# Edits to a minibinder against a bacterial DUF1904 domain-containing protein

The binder covered a helical surface of a bacterial DUF1904 domain-containing protein, where alanines and other nonpolar residues lay among aspartate, glutamine and histidine side chains. The 82-residue minibinder faced this surface with its second and third helices and the loop between them. All structures and effects on binding were calculated by a predictive model, and none was measured.

Target sequence: MPQLSFHGVRFEDVQAISSALVATLADAMDTTEDNFILEVNPSVQVQAGELVTPYPFVEVRWFARGQAIQDASAQVITHALQQQGYAEVEVFFLPLSEAAYYYQGKHFANT

Starting binder sequence: SREYTPEEKEVIMKSLLERLRALYKIFMARLAKAGGEEAEEIRKIIDLAELLLDILEYVEDITTVLYRTIERIVSRLEEIAQ

This is the structural model for those sequences.
């Protein structure tokens, strides 16, 4: 289920890191690689009324696994993008309850 | 699991660097002789090794969980290399 949404990052750069990033995160999160979706979200960023160079940020939608795994995952994501030349990388974790996640019209809580 | 001390982290980092550098050399040599699907699979292993080497070399204050993650991955790559 982990879904990573990349903003301010080129498609080619996400494509280049995807295999290594997902392999590492899947191990850190104790899940399988096929549960991951990496989305590249084109965005236009505005600051102080001006169009600015997009800064890179990644939103991670997941079922929470505790702070230690979250911290490790953030280090991996940050560095994978720095390896591609992105400097000021931000990572946001957006935890879901199992009752708020539906597959085929049914939530995961107690299923 | 418990947090590693700074001294334990230093020992683990040096060990993982040595092991990953050895794996990198092995898989680079195999890539040079490989073609097709085999070469693509080896390239994925090399990309993974490069990411982990960069983490060990450049990330300050690597967490205990991340060190354990890297160690598990290195162990699996060593099995593949055999």
């Amino acid at each position: 289920m982990p879904q990573l949404s990349f903003h301010g990052v080129r498609f080619e750069d996400v494509q280049a890191i995807s295999s290594a990033l997902v392999a590492t995160l899947a191990d850190a999160m104790d899940t399988t690689e096929d549960n991951f979706i990496l989305e590249v979200n084109p965005s236009v960023q505005v600051q102080a009324g001006e169009l600015v160079t997009p800064y890179p940020f990644v939103e991670v939608r997941w079922f929470a696994r505790g702070q230690a795994i979250q911290d490790a995952s953030a280090q991996v994501i940050t560095h994978a993008l720095q390896q591609q030349g992105y400097a000021e990388v931000e990572v946001f974790f957006l935890p879901l309850s199992e009752a708020a996640y539906y597959y085929q019209g049914k939530h995961f809580a107690n299923t | 699991s418990r947090e590693y001390t700074p001294e334990e982290k230093e020992v683990i980092m040096k060990s993982l660097l040595e092991r990953l550098r050895a794996l990198y050399k092995i898989f680079m040599a195999r890539l040079a002789k490989a073609g097709g699907e085999e070469a693509e699979e080896i390239r994925k292993i090399i990309d993974l090794a490069e990411l982990l080497l960069d983490i060990l070399e450049y990330v300050e204050d690597i967490t205990t969980v991340l060190y354990r993650t890297i160690e598990r991955i290195v162990s699996r790559l060593e099995e593949i290399a055999q």

Each step edited the best design so far, called the baseline, and was compared with it. Residues belong to the binder unless marked as the target's.

## Step 1: I62K/I73E

Loop residue I62 grazed target Q75, while I73 in helix 3 packed against target T24 and D27. The pair was strongly disfavored by the calculation. K62 still only brushed the target, E73 sat close to target D27, and L66 lost contact with target V76. Repulsion between the carboxylates was a plausible cause, although neither edit was isolated.

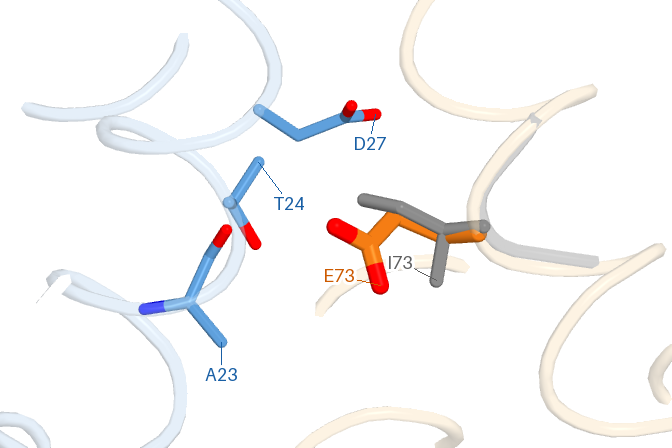
I73E beside target A23, T24 and D27, with the old side chain gray, the new one orange and target residues blue. Here and below, any dashes link polar atoms that lie close in one sampled model; the description keeps to bonds found in a majority of the models.

## Step 2: V59L/E60Y

In the loop, V59 rested on target H79 and E60 lightly touched target Q75. Together, the edits were predicted to be very damaging. The binder could not be placed reliably, so no contacts were available to explain the loss or assign it to either edit.

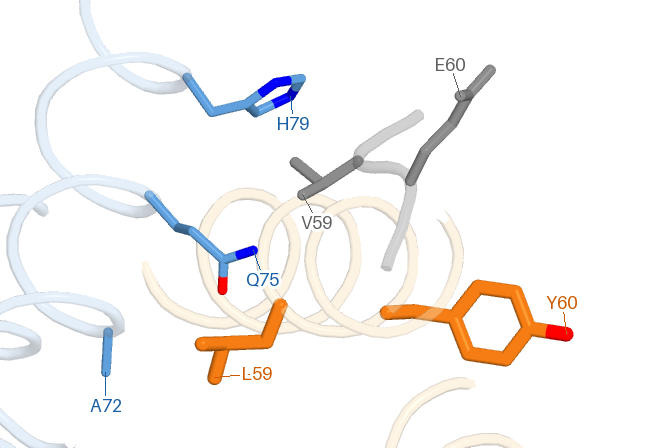
V59L/E60Y overlaid on the baseline's pose, near target A72, Q75 and H79.

## Step 3: L48R/D54S

Both positions lay in helix 2. L48 covered target A20 and A23. D54 packed against target H79 and Q83, hydrogen-bonding to the first through its backbone and the second through its side chain. The calculation favored the pair, which became the baseline.

R48 formed a salt bridge with target D27 and a hydrogen bond to the backbone of target A23, while R72 lost its own salt bridge. S54 kept the aspartate's contacts and added a side-chain hydrogen bond to target H79. This step alone could not apportion the credit.

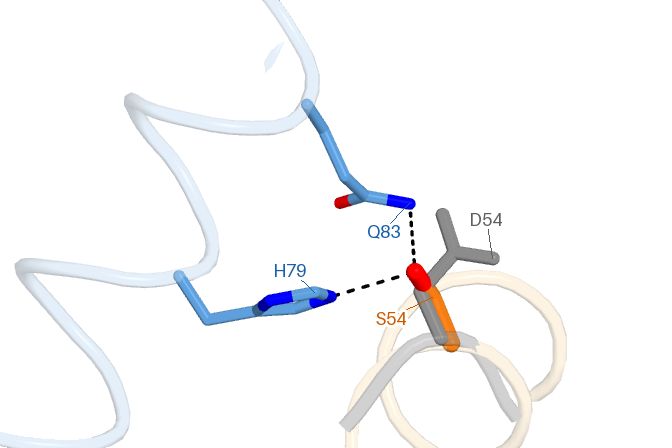
D54S with target H79 and Q83.

## Step 4: I62T

The loop isoleucine made only glancing contact with target Q75. Threonine was predicted to be damaging. It touched the same residue just as lightly, so the contacts did not explain the result.

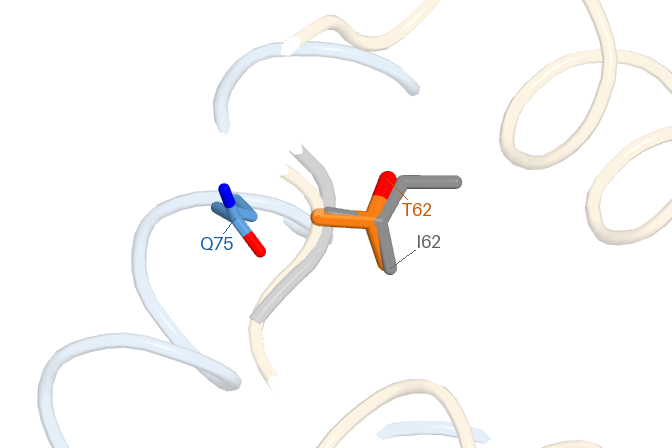
I62T beside target Q75.

## Step 5: R48W

R48 in helix 2 engaged target A23 and D27. Tryptophan was predicted to be tolerated, with no clear change, and the baseline kept arginine. W48 lay over target A20 and A23 and hydrogen-bonded to target S19, while R72 regained its salt bridge to target D27. These gains may have balanced the lost arginine contacts.

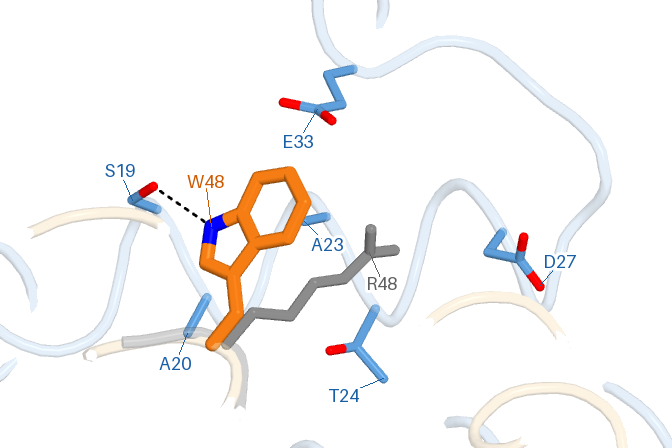
R48W among target S19, A20, A23, T24 and D27.

## Step 6: S54A

S54 in helix 2 hydrogen-bonded to target H79 and Q83. Removing its hydroxyl was disfavored by the calculation. A54 retained only packing against target Q83, and new contacts from E50, I55 and T63 did not compensate. The serine's hydrogen bonds probably mattered at this polar patch.

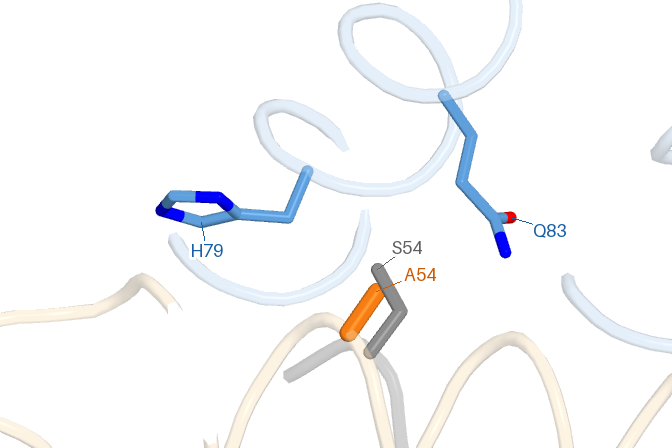
S54A next to target H79 and Q83.

## Step 7: T63A

Loop residue T63 hydrogen-bonded through its backbone to target Q75. Alanine was predicted to be severely damaging, and no dependable pose emerged. Since alanine could make the same backbone bond, the larger side chain may have helped to position the loop.

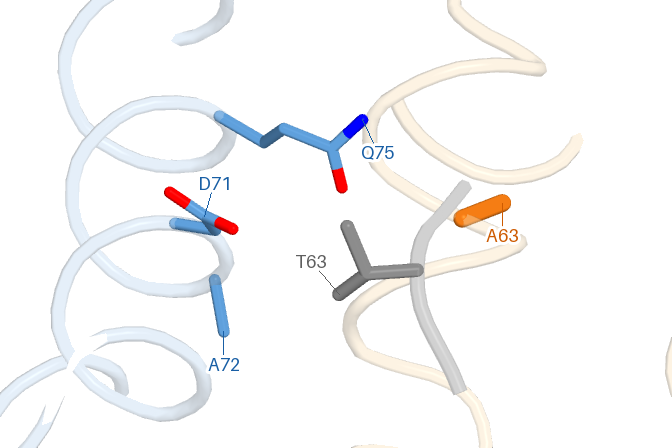
T63A superimposed on the baseline's pose, with target D71, A72 and Q75.

## Step 8: L51K/T63K

L51 in helix 2 lay against target A20 and A80, and the backbone of T63 bonded to target Q75. The calculation heavily disfavored the two lysines. The binder's placement became uncertain, and the effects of the two charges could not be separated.

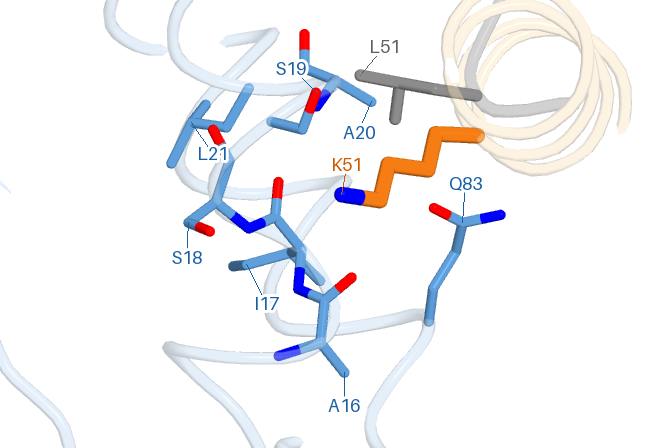
L51K laid onto the baseline's pose, near target A16, I17, A20, L21 and Q83.

## Step 9: R48Q/V59R

R48 reached from helix 2 to target A23 and D27, and loop residue V59 touched target H79. The combination was computed to be about neutral and was not kept. Q48 packed against target A20 and hydrogen-bonded to target T24, whereas R59 found no lasting partner. S54 lost its hold on target H79, perhaps offset by gains that included the salt bridge from R72 to target D27.

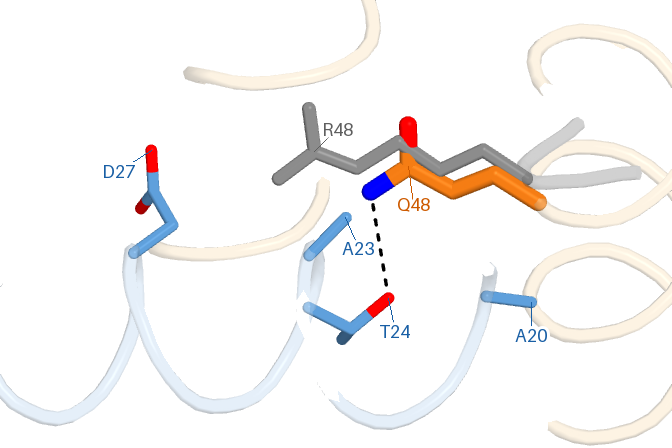
R48Q with target A20, A23, T24 and D27.

## Step 10: L66M

L66 in helix 3 nestled against target A72, Q75 and V76. Methionine was strongly disfavored by the calculation. M66 kept target A72 and V76 but lost target Q75, which V59 now touched, and Y58 lost target H79. The branched shape of leucine seemed to matter beyond its hydrophobicity.

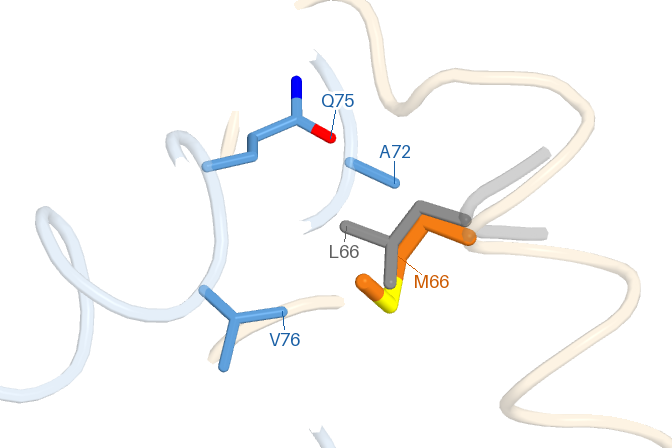
L66M against target A72, Q75 and V76.

## Step 11: R48L

R48 in helix 2 bonded to the backbone of target A23 and paired with target D27. Restoring leucine was predicted to be advantageous, giving a new baseline that carried only D54S.

L48 again covered target A20 and A23, and R72 recovered its salt bridge to target D27. That bridge had also returned in the neutral W48 and Q48 variants, so leucine's fit on the two alanines was the likelier source of the gain.

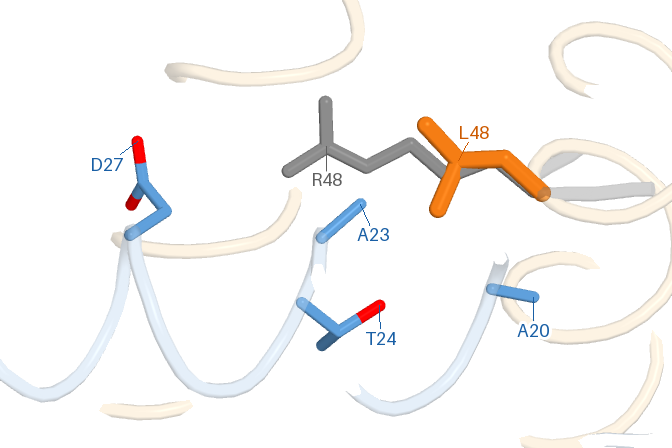
R48L near target A20, A23, T24 and D27.

## Step 12: L51R

L51 in helix 2 spanned target A20 and A80. The calculation neither favored nor disfavored arginine, and leucine stayed. R51 packed against target I17 and A20 and hydrogen-bonded to the backbone of target A16. Its long stem apparently supplied some nonpolar contact while its charged tip found a partner.

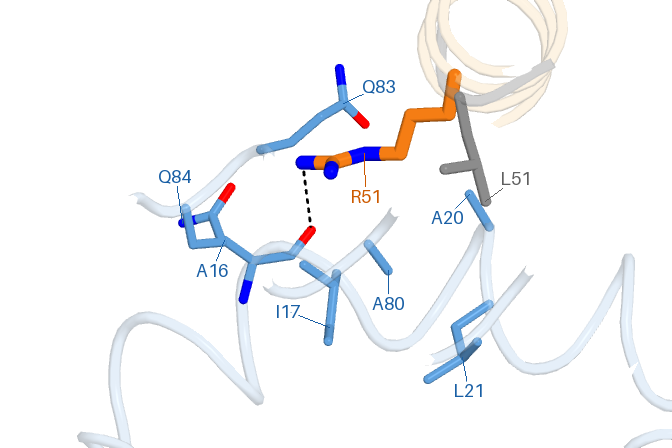
L51R among target A16, I17, A20, L21 and A80.

## Step 13: L66S

From helix 3, L66 contacted target A72, Q75 and V76. The edit was predicted to be highly damaging and left no trustworthy pose. Small, polar serine presumably could not cover this largely nonpolar patch, which, as with methionine, suggested a need for leucine's shape.

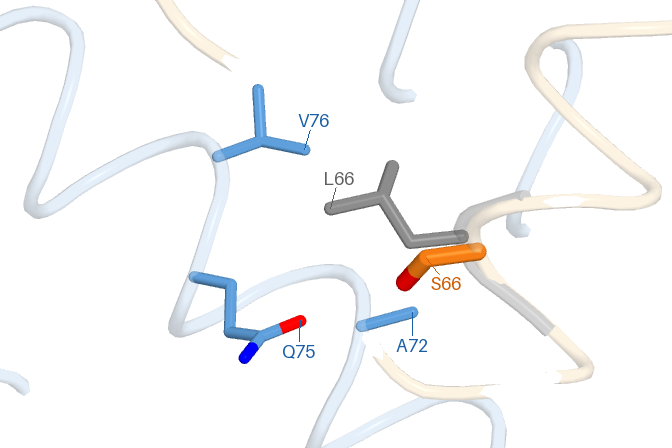
L66S overlaid on the baseline's pose, beside target A72, Q75 and V76.

## Step 14: T63Y/R72H

In this baseline, loop residue T63 bonded to target Q75 through both backbone and side chain, and R72 in helix 3 paired with target D27. The edits were predicted to be tolerated without gain and were not carried forward.

Y63 kept the backbone bond and leaned on target D71 and Q75, while H72 hydrogen-bonded to target D27. Each may have replaced enough of the old contacts, though opposing effects could also have cancelled.

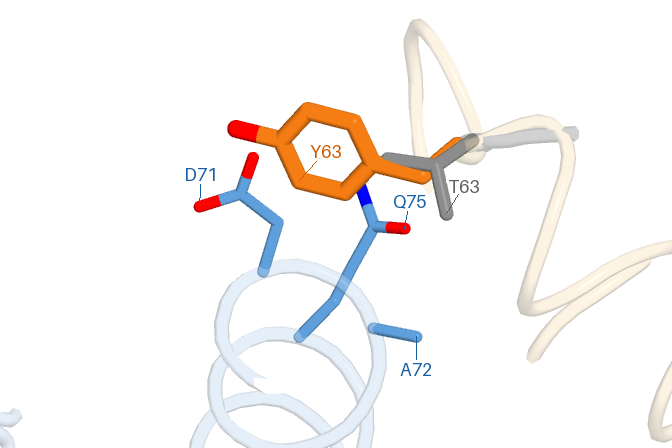
T63Y with target D71, A72 and Q75.

## Step 15: R72P

R72 packed against target D27 and formed a salt bridge with it. Proline was disfavored by a wide margin in the calculation, which gave no reliable placement. Because the histidine variant had managed without this bridge, distortion of helix 3 was the more probable cause, as proline lacks the amide hydrogen that helical bonding needs.

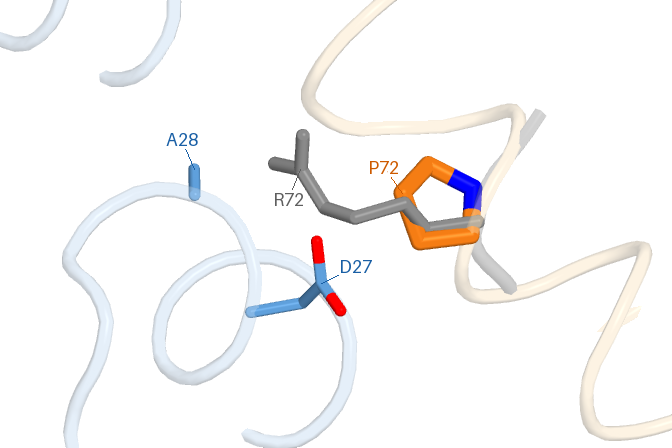
R72P superimposed on the baseline's pose, near target D27 and A28.

## Step 16: L51E/I62L

L51 in helix 2 sat on target A20 and A80, and loop residue I62 skimmed target Q75. The predicted damage was large, and the pose was unresolved. Glutamate may have put charge on a nonpolar patch without arginine's reach, but the loop edit could also have been responsible.

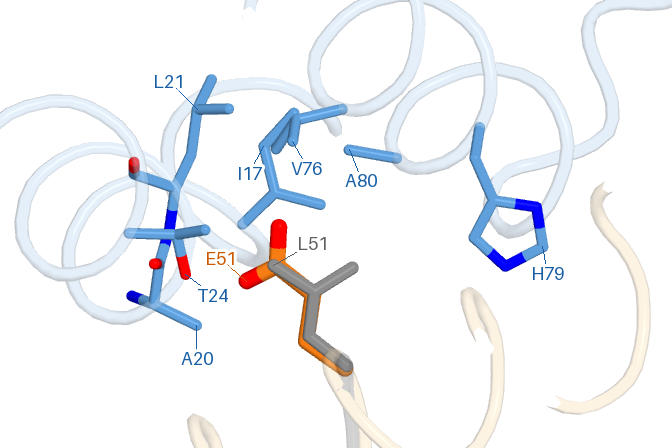
L51E laid onto the baseline's pose, among target I17, A20, L21, V76 and A80.

## Step 17: I62T

With leucine back at position 48, loop residue I62 still barely reached target Q75. The calculation again disfavored threonine. Its contact remained marginal and offered no explanation, although isoleucine may have supported the loop's own shape.

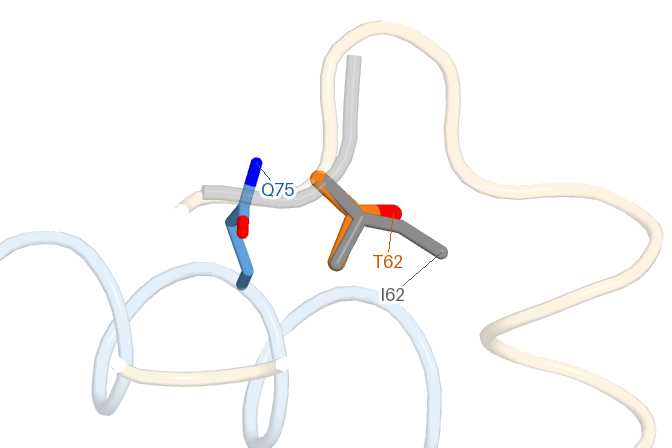
I62T next to target Q75.

## The resulting design

The best design differed from the start by D54S alone. It was strongly favored over the start by the calculation, and its interface was predicted with confidence.

Final binder sequence: SREYTPEEKEVIMKSLLERLRALYKIFMARLAKAGGEEAEEIRKIIDLAELLLSILEYVEDITTVLYRTIERIVSRLEEIAQ

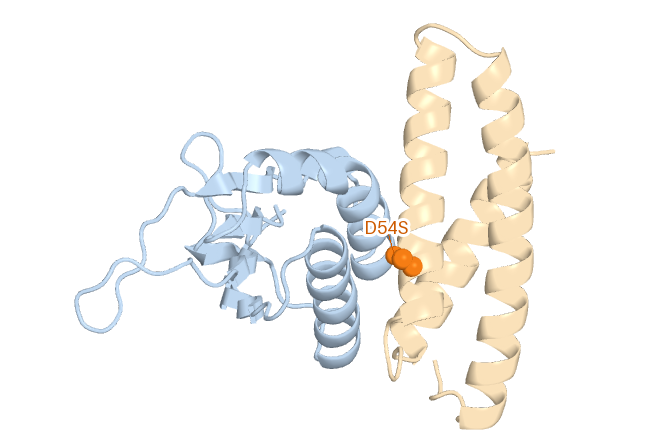
The whole final complex, with the target pale blue, the binder pale orange and the D54S side chain as orange spheres.

## What this target wants from a binder

The predictions favored nonpolar side chains over the target's alanine-rich surface. L66, on target A72 and V76, accepted neither replacement. L48 did best on target A20 and A23, and position 51 accepted leucine or arginine. I55, Y58, V65 and T69 also packed at the interface but were never varied.

At the polar sites, the predictions favored a small hydroxyl at position 54 for target H79 and Q83, and a loop that offered the backbones of D61 and T63 to target Q75. Target D27 was met by R72 and R76, although histidine at 72 was tolerated alongside tyrosine at 63.

The calculation disfavored alanine at 54 or 63, threonine at 62 and proline at 72. Glutamate at 51 or 73, lysine at 51, 62 or 63, and V59L/E60Y also looked worth avoiding, though that evidence came only from paired edits.